Client: The target is an SMI1/KNR4 family protein from Pseudomonadota.

Target sequence: MSFIDKLIAAGLNQERPIAGISEKEILDLERKENVTLPGSYRQFLEECGRSAGLFQRDADFFYPAIRKLKEELKEMLKEERLEFDLPRNAFVFGAYQGCQYCLFFCDGNDDPPVYLITDAGGAAVKISENFSGYVEKAICEYRGAFMRVNAIGLEG

Starting minibinder: GIHLTKGEHLALLLEFAPILSEALSARVVSEEQIRKFRENKEALLGGPDPDLSIKVYKVIRDVFIYIQEGNYRSARRKLKYSYKLIEIIKQ

Here is the predicted structure of the unmutated complex.
């Protein structure tokens, strides 16, 4: 099942299109960060890398914002005096309002584990065994949030 | 709903930035600050870029929530994120 199919099944295909980015834009990311992106993430970018309806609208999760996220994480680590040496092969694919950063390591694994670094923690914490599973879990979380809003009428 | 121009949306966010800073410095969110936020919910969400508008609304809400929870570290970082949004809207 594609990421598009999962977004549609979750009812998140609203208000904005589900749109991917071009091969040229994917190569821009790889060149900028000097990495080879995992196949699962390339698939996500091809299907949803520009926008994904209601999914992750409150996050920095789409091109071109993702081009700057590793730099932003490095800045946060310095500002918060967190002793974590971010590996060169790390790719930061998502950030939640400057406090939480999601990343994986580009090490040849096609569907790599996902790690979280926050302004409160020093070390990266594994939050998913693979990127595709992370996205699936995140889709469920966004579906749940919008179901609650619909049930009560308005976000408080 | 409310539909603001880019300039009107920027002005509104610029109005809230010192309110957030004051609340963080005081380490308390006043009833007046909460009321002003609630009264402006539709306007905050009403900028010309809906995705950016959701970020604007949520960052202000989350600064207040973090202050109320005593999480001043995260409140400070969320306030910093609001300045990033100001710069994005200006572009």

Consultant: Every structure and outcome discussed here is predicted, and none comes from measurement.

Client: The first trial is D49W/D51L/V59T. Binder D51, in helix 3, forms salt bridges with target R16 and R57. D49 only grazes target R16, and V59 target Q97.

Consultant: The variant is inferior by the score, so the starting design remains the template on which mutations are made. No reliable binding arrangement emerges. Removing acidic groups beside the target's arginines probably hurts, though no single mutation can be blamed.

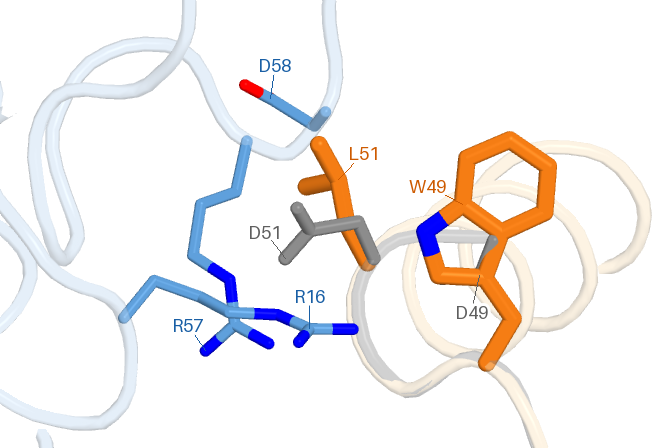
D51L and D49W are overlaid on the template's pose near target R16, R57 and D58, with old side chains gray, new ones orange and target residues blue. Here and below, any dashes link polar atoms that lie close in one sampled model; the text goes by what most predictions agree on, which may be fewer bonds.

Client: What about D51E/K58Q/K80Y? Besides D51's bridges, binder K58 pairs with target D58, and K80 with target E79.

Consultant: It is inferior by the score and is set aside. Its placement on the target is uncertain. Glutamate keeps the charge at 51, but its extra length or the two lost positive charges could be responsible.

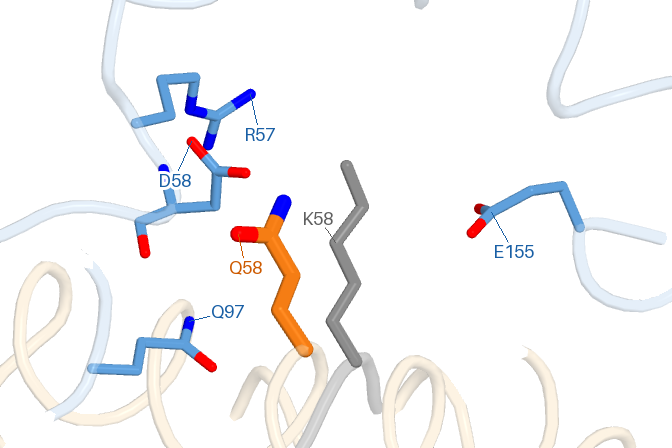
K58Q is shown with target R57, D58, Q97 and E155.

Client: And Y57F? This helix 3 tyrosine just brushes target E155 and G156.

Consultant: The score is about level, and the template stays. F57 makes no lasting target contact, suggesting that the hydroxyl contributes little.

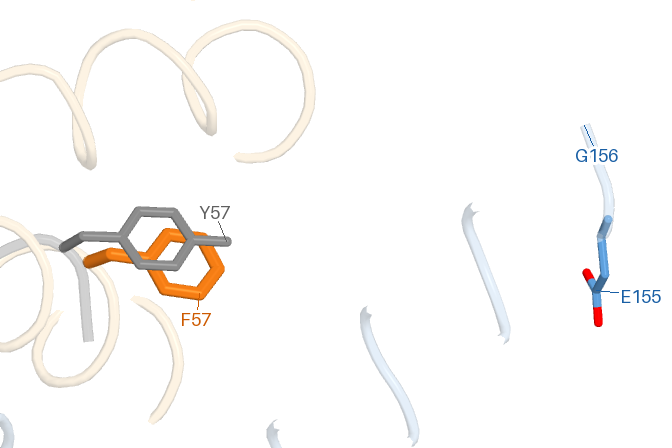
Y57F is shown with target E155 and G156.

Client: Next is D49S/K55S/R76K. Loop residue D49 grazes target R16. K55 lies against target D58, hydrogen-bonds to the A59 backbone and pairs with D60, while binder R76 pairs with target E80.

Consultant: This roughly ties with the template and is not kept. The binder shifts: S49 hydrogen-bonds to target R57 and S55 to target D58, while K76 has no stable partner. Binder P50 and L52 gain contacts, but D51 loses its bridge to target R16. Gains and losses may cancel.

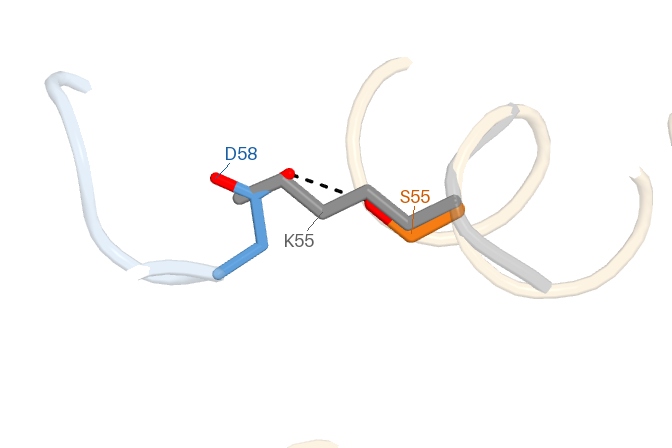
K55S is shown with target D58, the old binder overlaid on the new pose.

Client: How does K41A/D49N/R73E fare? K41 skims target L154 and E155, and D49 target R16. R73, in helix 4, bridges to target E80 and hydrogen-bonds to the target's D119 backbone.

Consultant: By the score it is inferior, leaving the template unchanged. No dependable pose is predicted. R73E puts a negative charge beside two acidic target residues, so repulsion is plausible, although the other mutations may contribute.

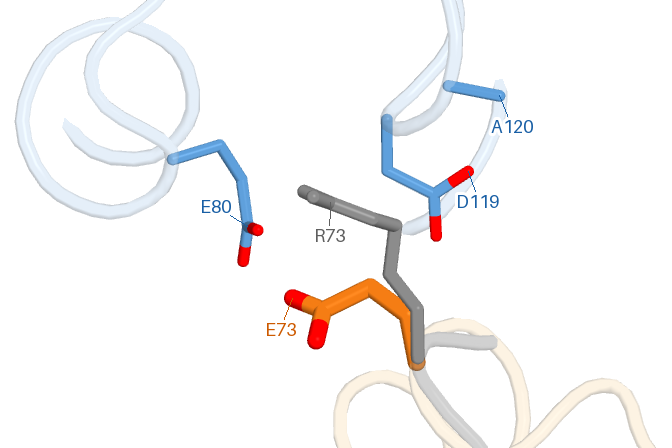
R73E is overlaid on the template's pose near target E80, D119 and A120.

Client: What of L14E/I54V/K78R? L14, in helix 1, has no regular target contact. I54 rests on target R57 and D58, and K78 lies against target Q97 and C99, hydrogen-bonding to the former.

Consultant: This is far superior by the score and becomes the template. E14 has no target partner, V54 touches target D58, and R78 keeps the lysine's contacts. Binder D62 and the K58 backbone gain hydrogen bonds to target Q97, while K55 trades its bridge to target D60 for a bond to the target's R57 backbone. A smaller residue at 54 might let helix 3 settle better, but the three mutations share the credit.

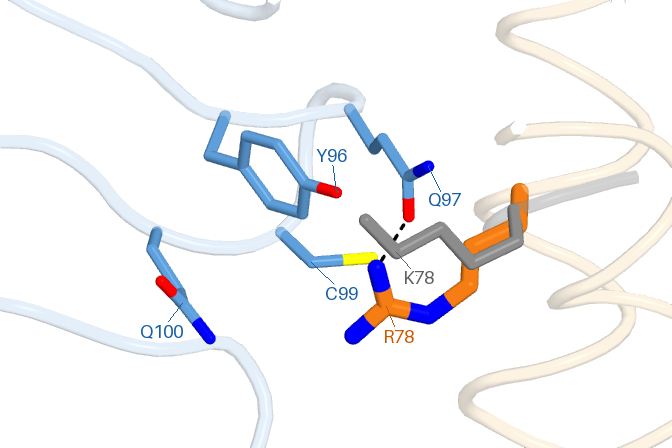
K78R is shown with target Y96, Q97, C99 and Q100.

Client: Then Q68R, at a helix 3 position with no consistent target contact?

Consultant: Superior by the score, it is carried forward. R68 has no consistent partner either, so contacts do not explain the gain. Longer-range attraction to the target's acidic residues is one possibility.

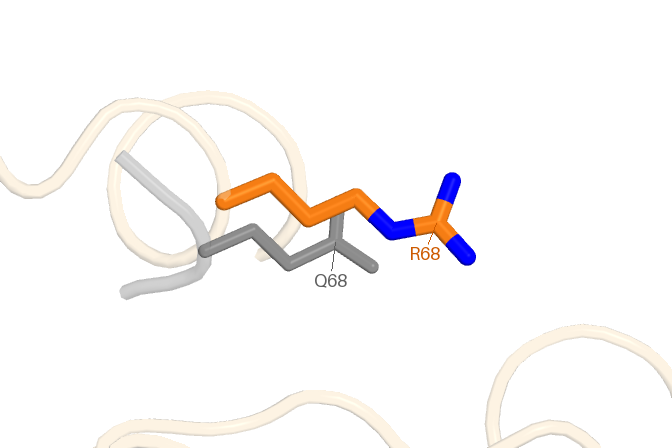
Q68R is shown with no target residue close enough to draw.

Client: What does R77K do? This helix 4 arginine lies against target M76, C99 and D119, bridges to E79 and E80, and hydrogen-bonds to the G98 backbone.

Consultant: The result is far inferior by the score, so R77 stays. The variant cannot be placed reliably. Since lysine keeps the charge, the site probably needs arginine's reach and its flat guanidinium group, which can donate hydrogen bonds in several directions.

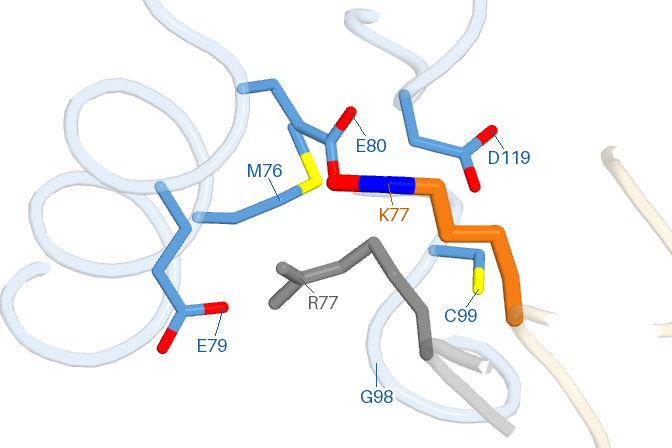
R77K is shown with target M76, E79, E80, G98, C99 and D119.

Client: Consider E42D/Y57F/K58A/Y66S. Of these binder residues, only K58 consistently engages the target, including its salt bridge to D58.

Consultant: The combination is superior by the score and is the new template. F57 rests on target V149 and the A58 backbone bonds to target Q97, while D42 and S66 have no target partners. Binder F37 and F64 now meet target L154, and R61 hydrogen-bonds to target Y96. Added hydrophobic contact may outweigh the lost bridge. Y57F alone is neutral in the starting design, so any benefit from it seems to depend on context.

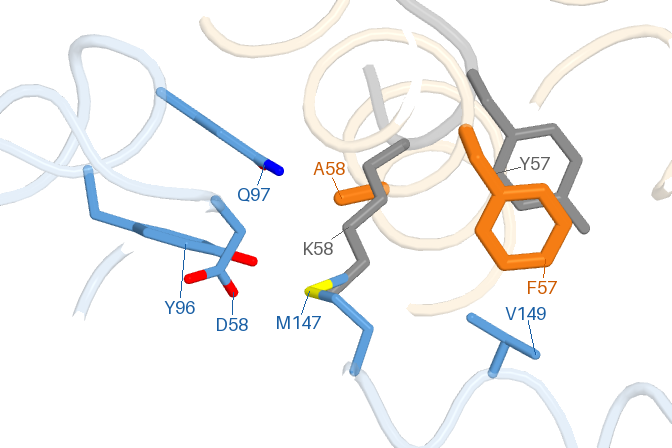
K58A and Y57F are shown with target D58, Y96, Q97, M147 and V149.

Client: And L52I, where the helix 3 leucine makes no sustained target contact?

Consultant: The score hardly moves, and L52 is retained. Isoleucine does not engage the target either, which probably explains the tie.

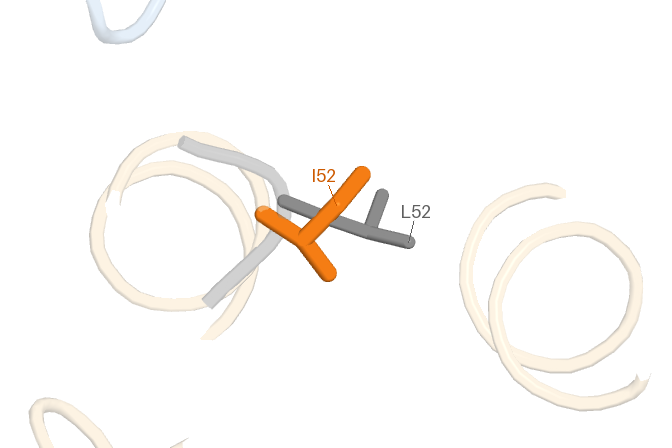
L52I is shown with no target residue within drawing range.

Client: How about R78Y? Binder R78 hydrogen-bonds to target Q97 and lies against it and C99.

Consultant: That is far inferior by the score and is dropped. Y78 touches target Y96, Q97 and C99 but lacks the hydrogen bond. Although other contacts appear, binder A58 loses its bond to target Q97, K55 its bond to target R57, and F57 its contact with target V149. The rigid ring may disturb the seating of helix 3.

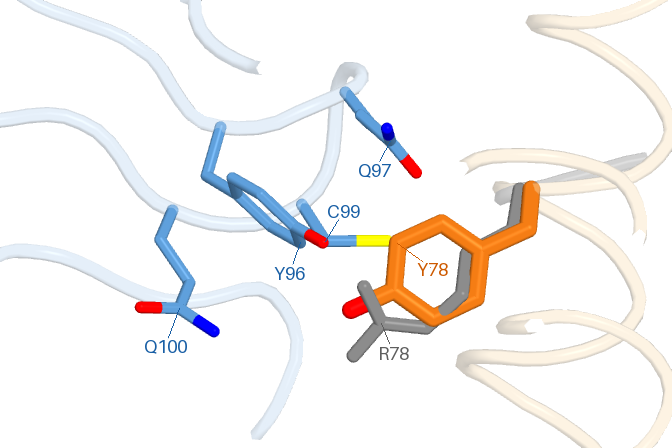
R78Y is shown with target Y96, Q97, C99 and Q100.

Client: Next comes P48D/V54E/R61Y. Loop residue P48 has no stable target partner, V54 sits against target R57 and D58, and R61 bonds to target Y96.

Consultant: The template stands, as this variant is inferior by the score. E54 gains a salt bridge to target R57, but neither D48 nor Y61 holds a target contact, and F57 leaves target V149. The losses at target Y96 and V149 may cost more than the bridge returns.

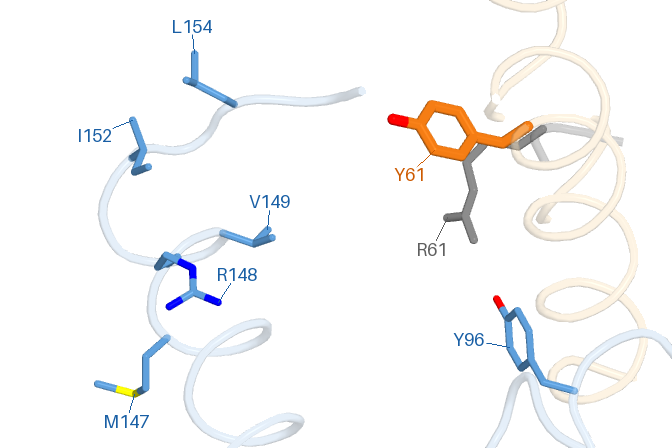
R61Y is shown with target Y96, M147, R148, V149, I152 and L154.

Client: What happens with K41R? In the template, this helix 2 lysine rests on target N150 and hydrogen-bonds to it.

Consultant: The two are about equal by the score, so K41 stays. Arginine keeps the hydrogen bond, suggesting that either long donor serves.

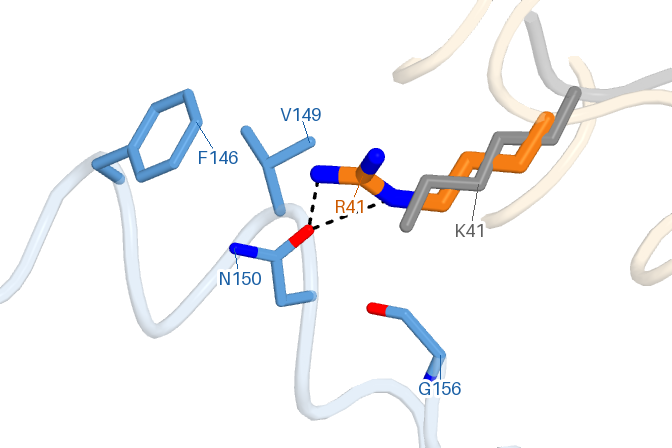
K41R is shown with target F146, V149, N150 and G156.

Client: And D62L/R73I/R76I/K80Q? D62 hydrogen-bonds to target Y96 and Q97. R73 and R76 pair with target E80, R73 also holds target D119, and K80 pairs with target E79.

Consultant: By the score this is far inferior, and it is discarded. No trustworthy pose emerges. Stripping polar partners from two target patches at once is the likely cause, though the individual costs are unknown.

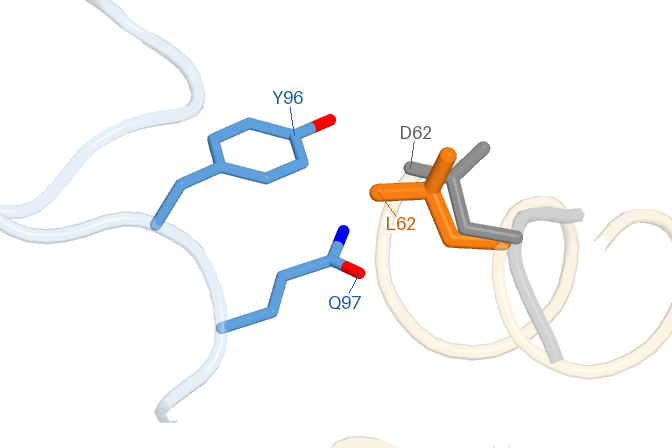
D62L is overlaid on the template's pose near target Y96 and Q97.

Client: What about I34V? This helix 2 isoleucine only just reaches target L154.

Consultant: It comes out about even, and the template is unchanged. The shorter valine loses that marginal contact, which apparently matters little.

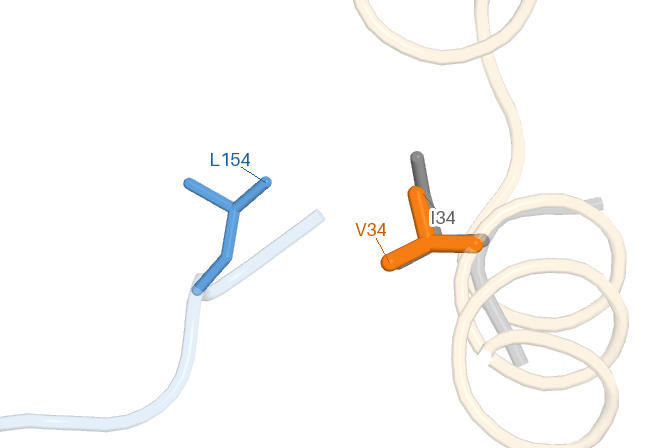
I34V is shown with target L154.

Client: And I34L, from the same light contact with target L154?

Consultant: The score is essentially unchanged, so I34 stays. Leucine does settle against target L154, but with valine doing equally well, this position seems tolerant of aliphatic size.

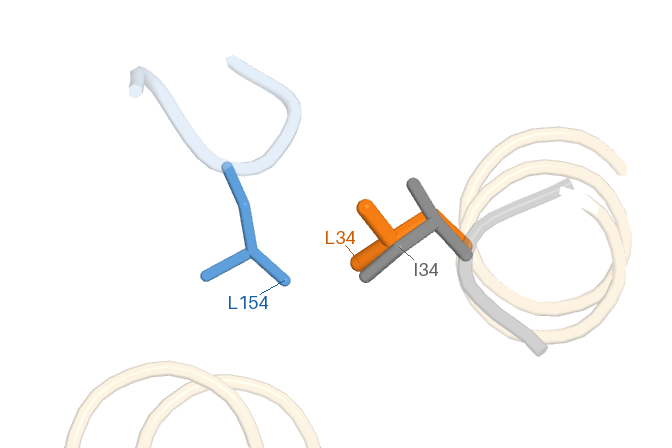
I34L is shown with target L154.

Client: Which design is best overall?

Consultant: The template carrying L14E/E42D/I54V/Y57F/K58A/Y66S/Q68R/K78R. It is far superior to the start by the score, and its interface is predicted with confidence.

Final sequence: GIHLTKGEHLALLEEFAPILSEALSARVVSEEQIRKFRENKDALLGGPDPDLSVKVFAVIRDVFISIREGNYRSARRRLKYSYKLIEIIKQ

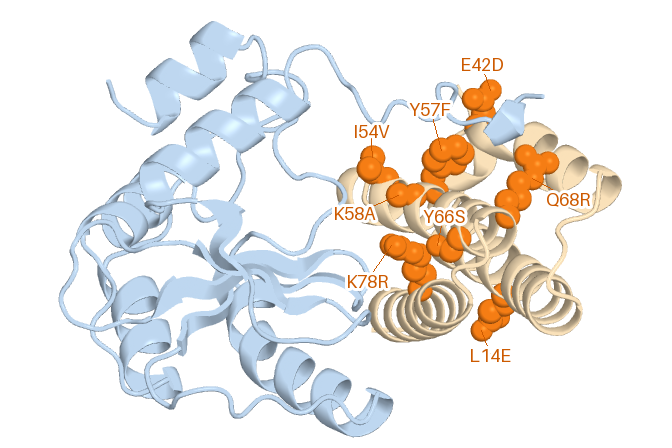
The final complex is shown with the target pale blue, the binder pale orange and side chains that differ from the start as orange spheres.

Client: So what does this target want from a binder?

Consultant: The predictions favor a basic helix 4, with R73, R76, R77, K80 and K84 facing the target's acidic E72, E79, E80 and D119. The clearest single-mutation evidence supports arginine over lysine at 77, and arginine over tyrosine at 78, beside target Q97.

On helix 3, they favor keeping acidic D51 by target R16 and R57, and hydrogen-bonding R61 and D62 by target Y96 and Q97. Small residues at 54 and 58 appear suitable, as do phenylalanines at 37, 57 and 64 against target V149 and L154, though these readings rest on contacts and combined mutations. Arginine is favored at binder position 68 without a direct contact, while 34, 41 and 52 tolerate conservative swaps.

The predictions argue against changes that neutralize or reverse several complementary charges together, or that trade hydrogen bonds around target Y96 and Q97 for bulk.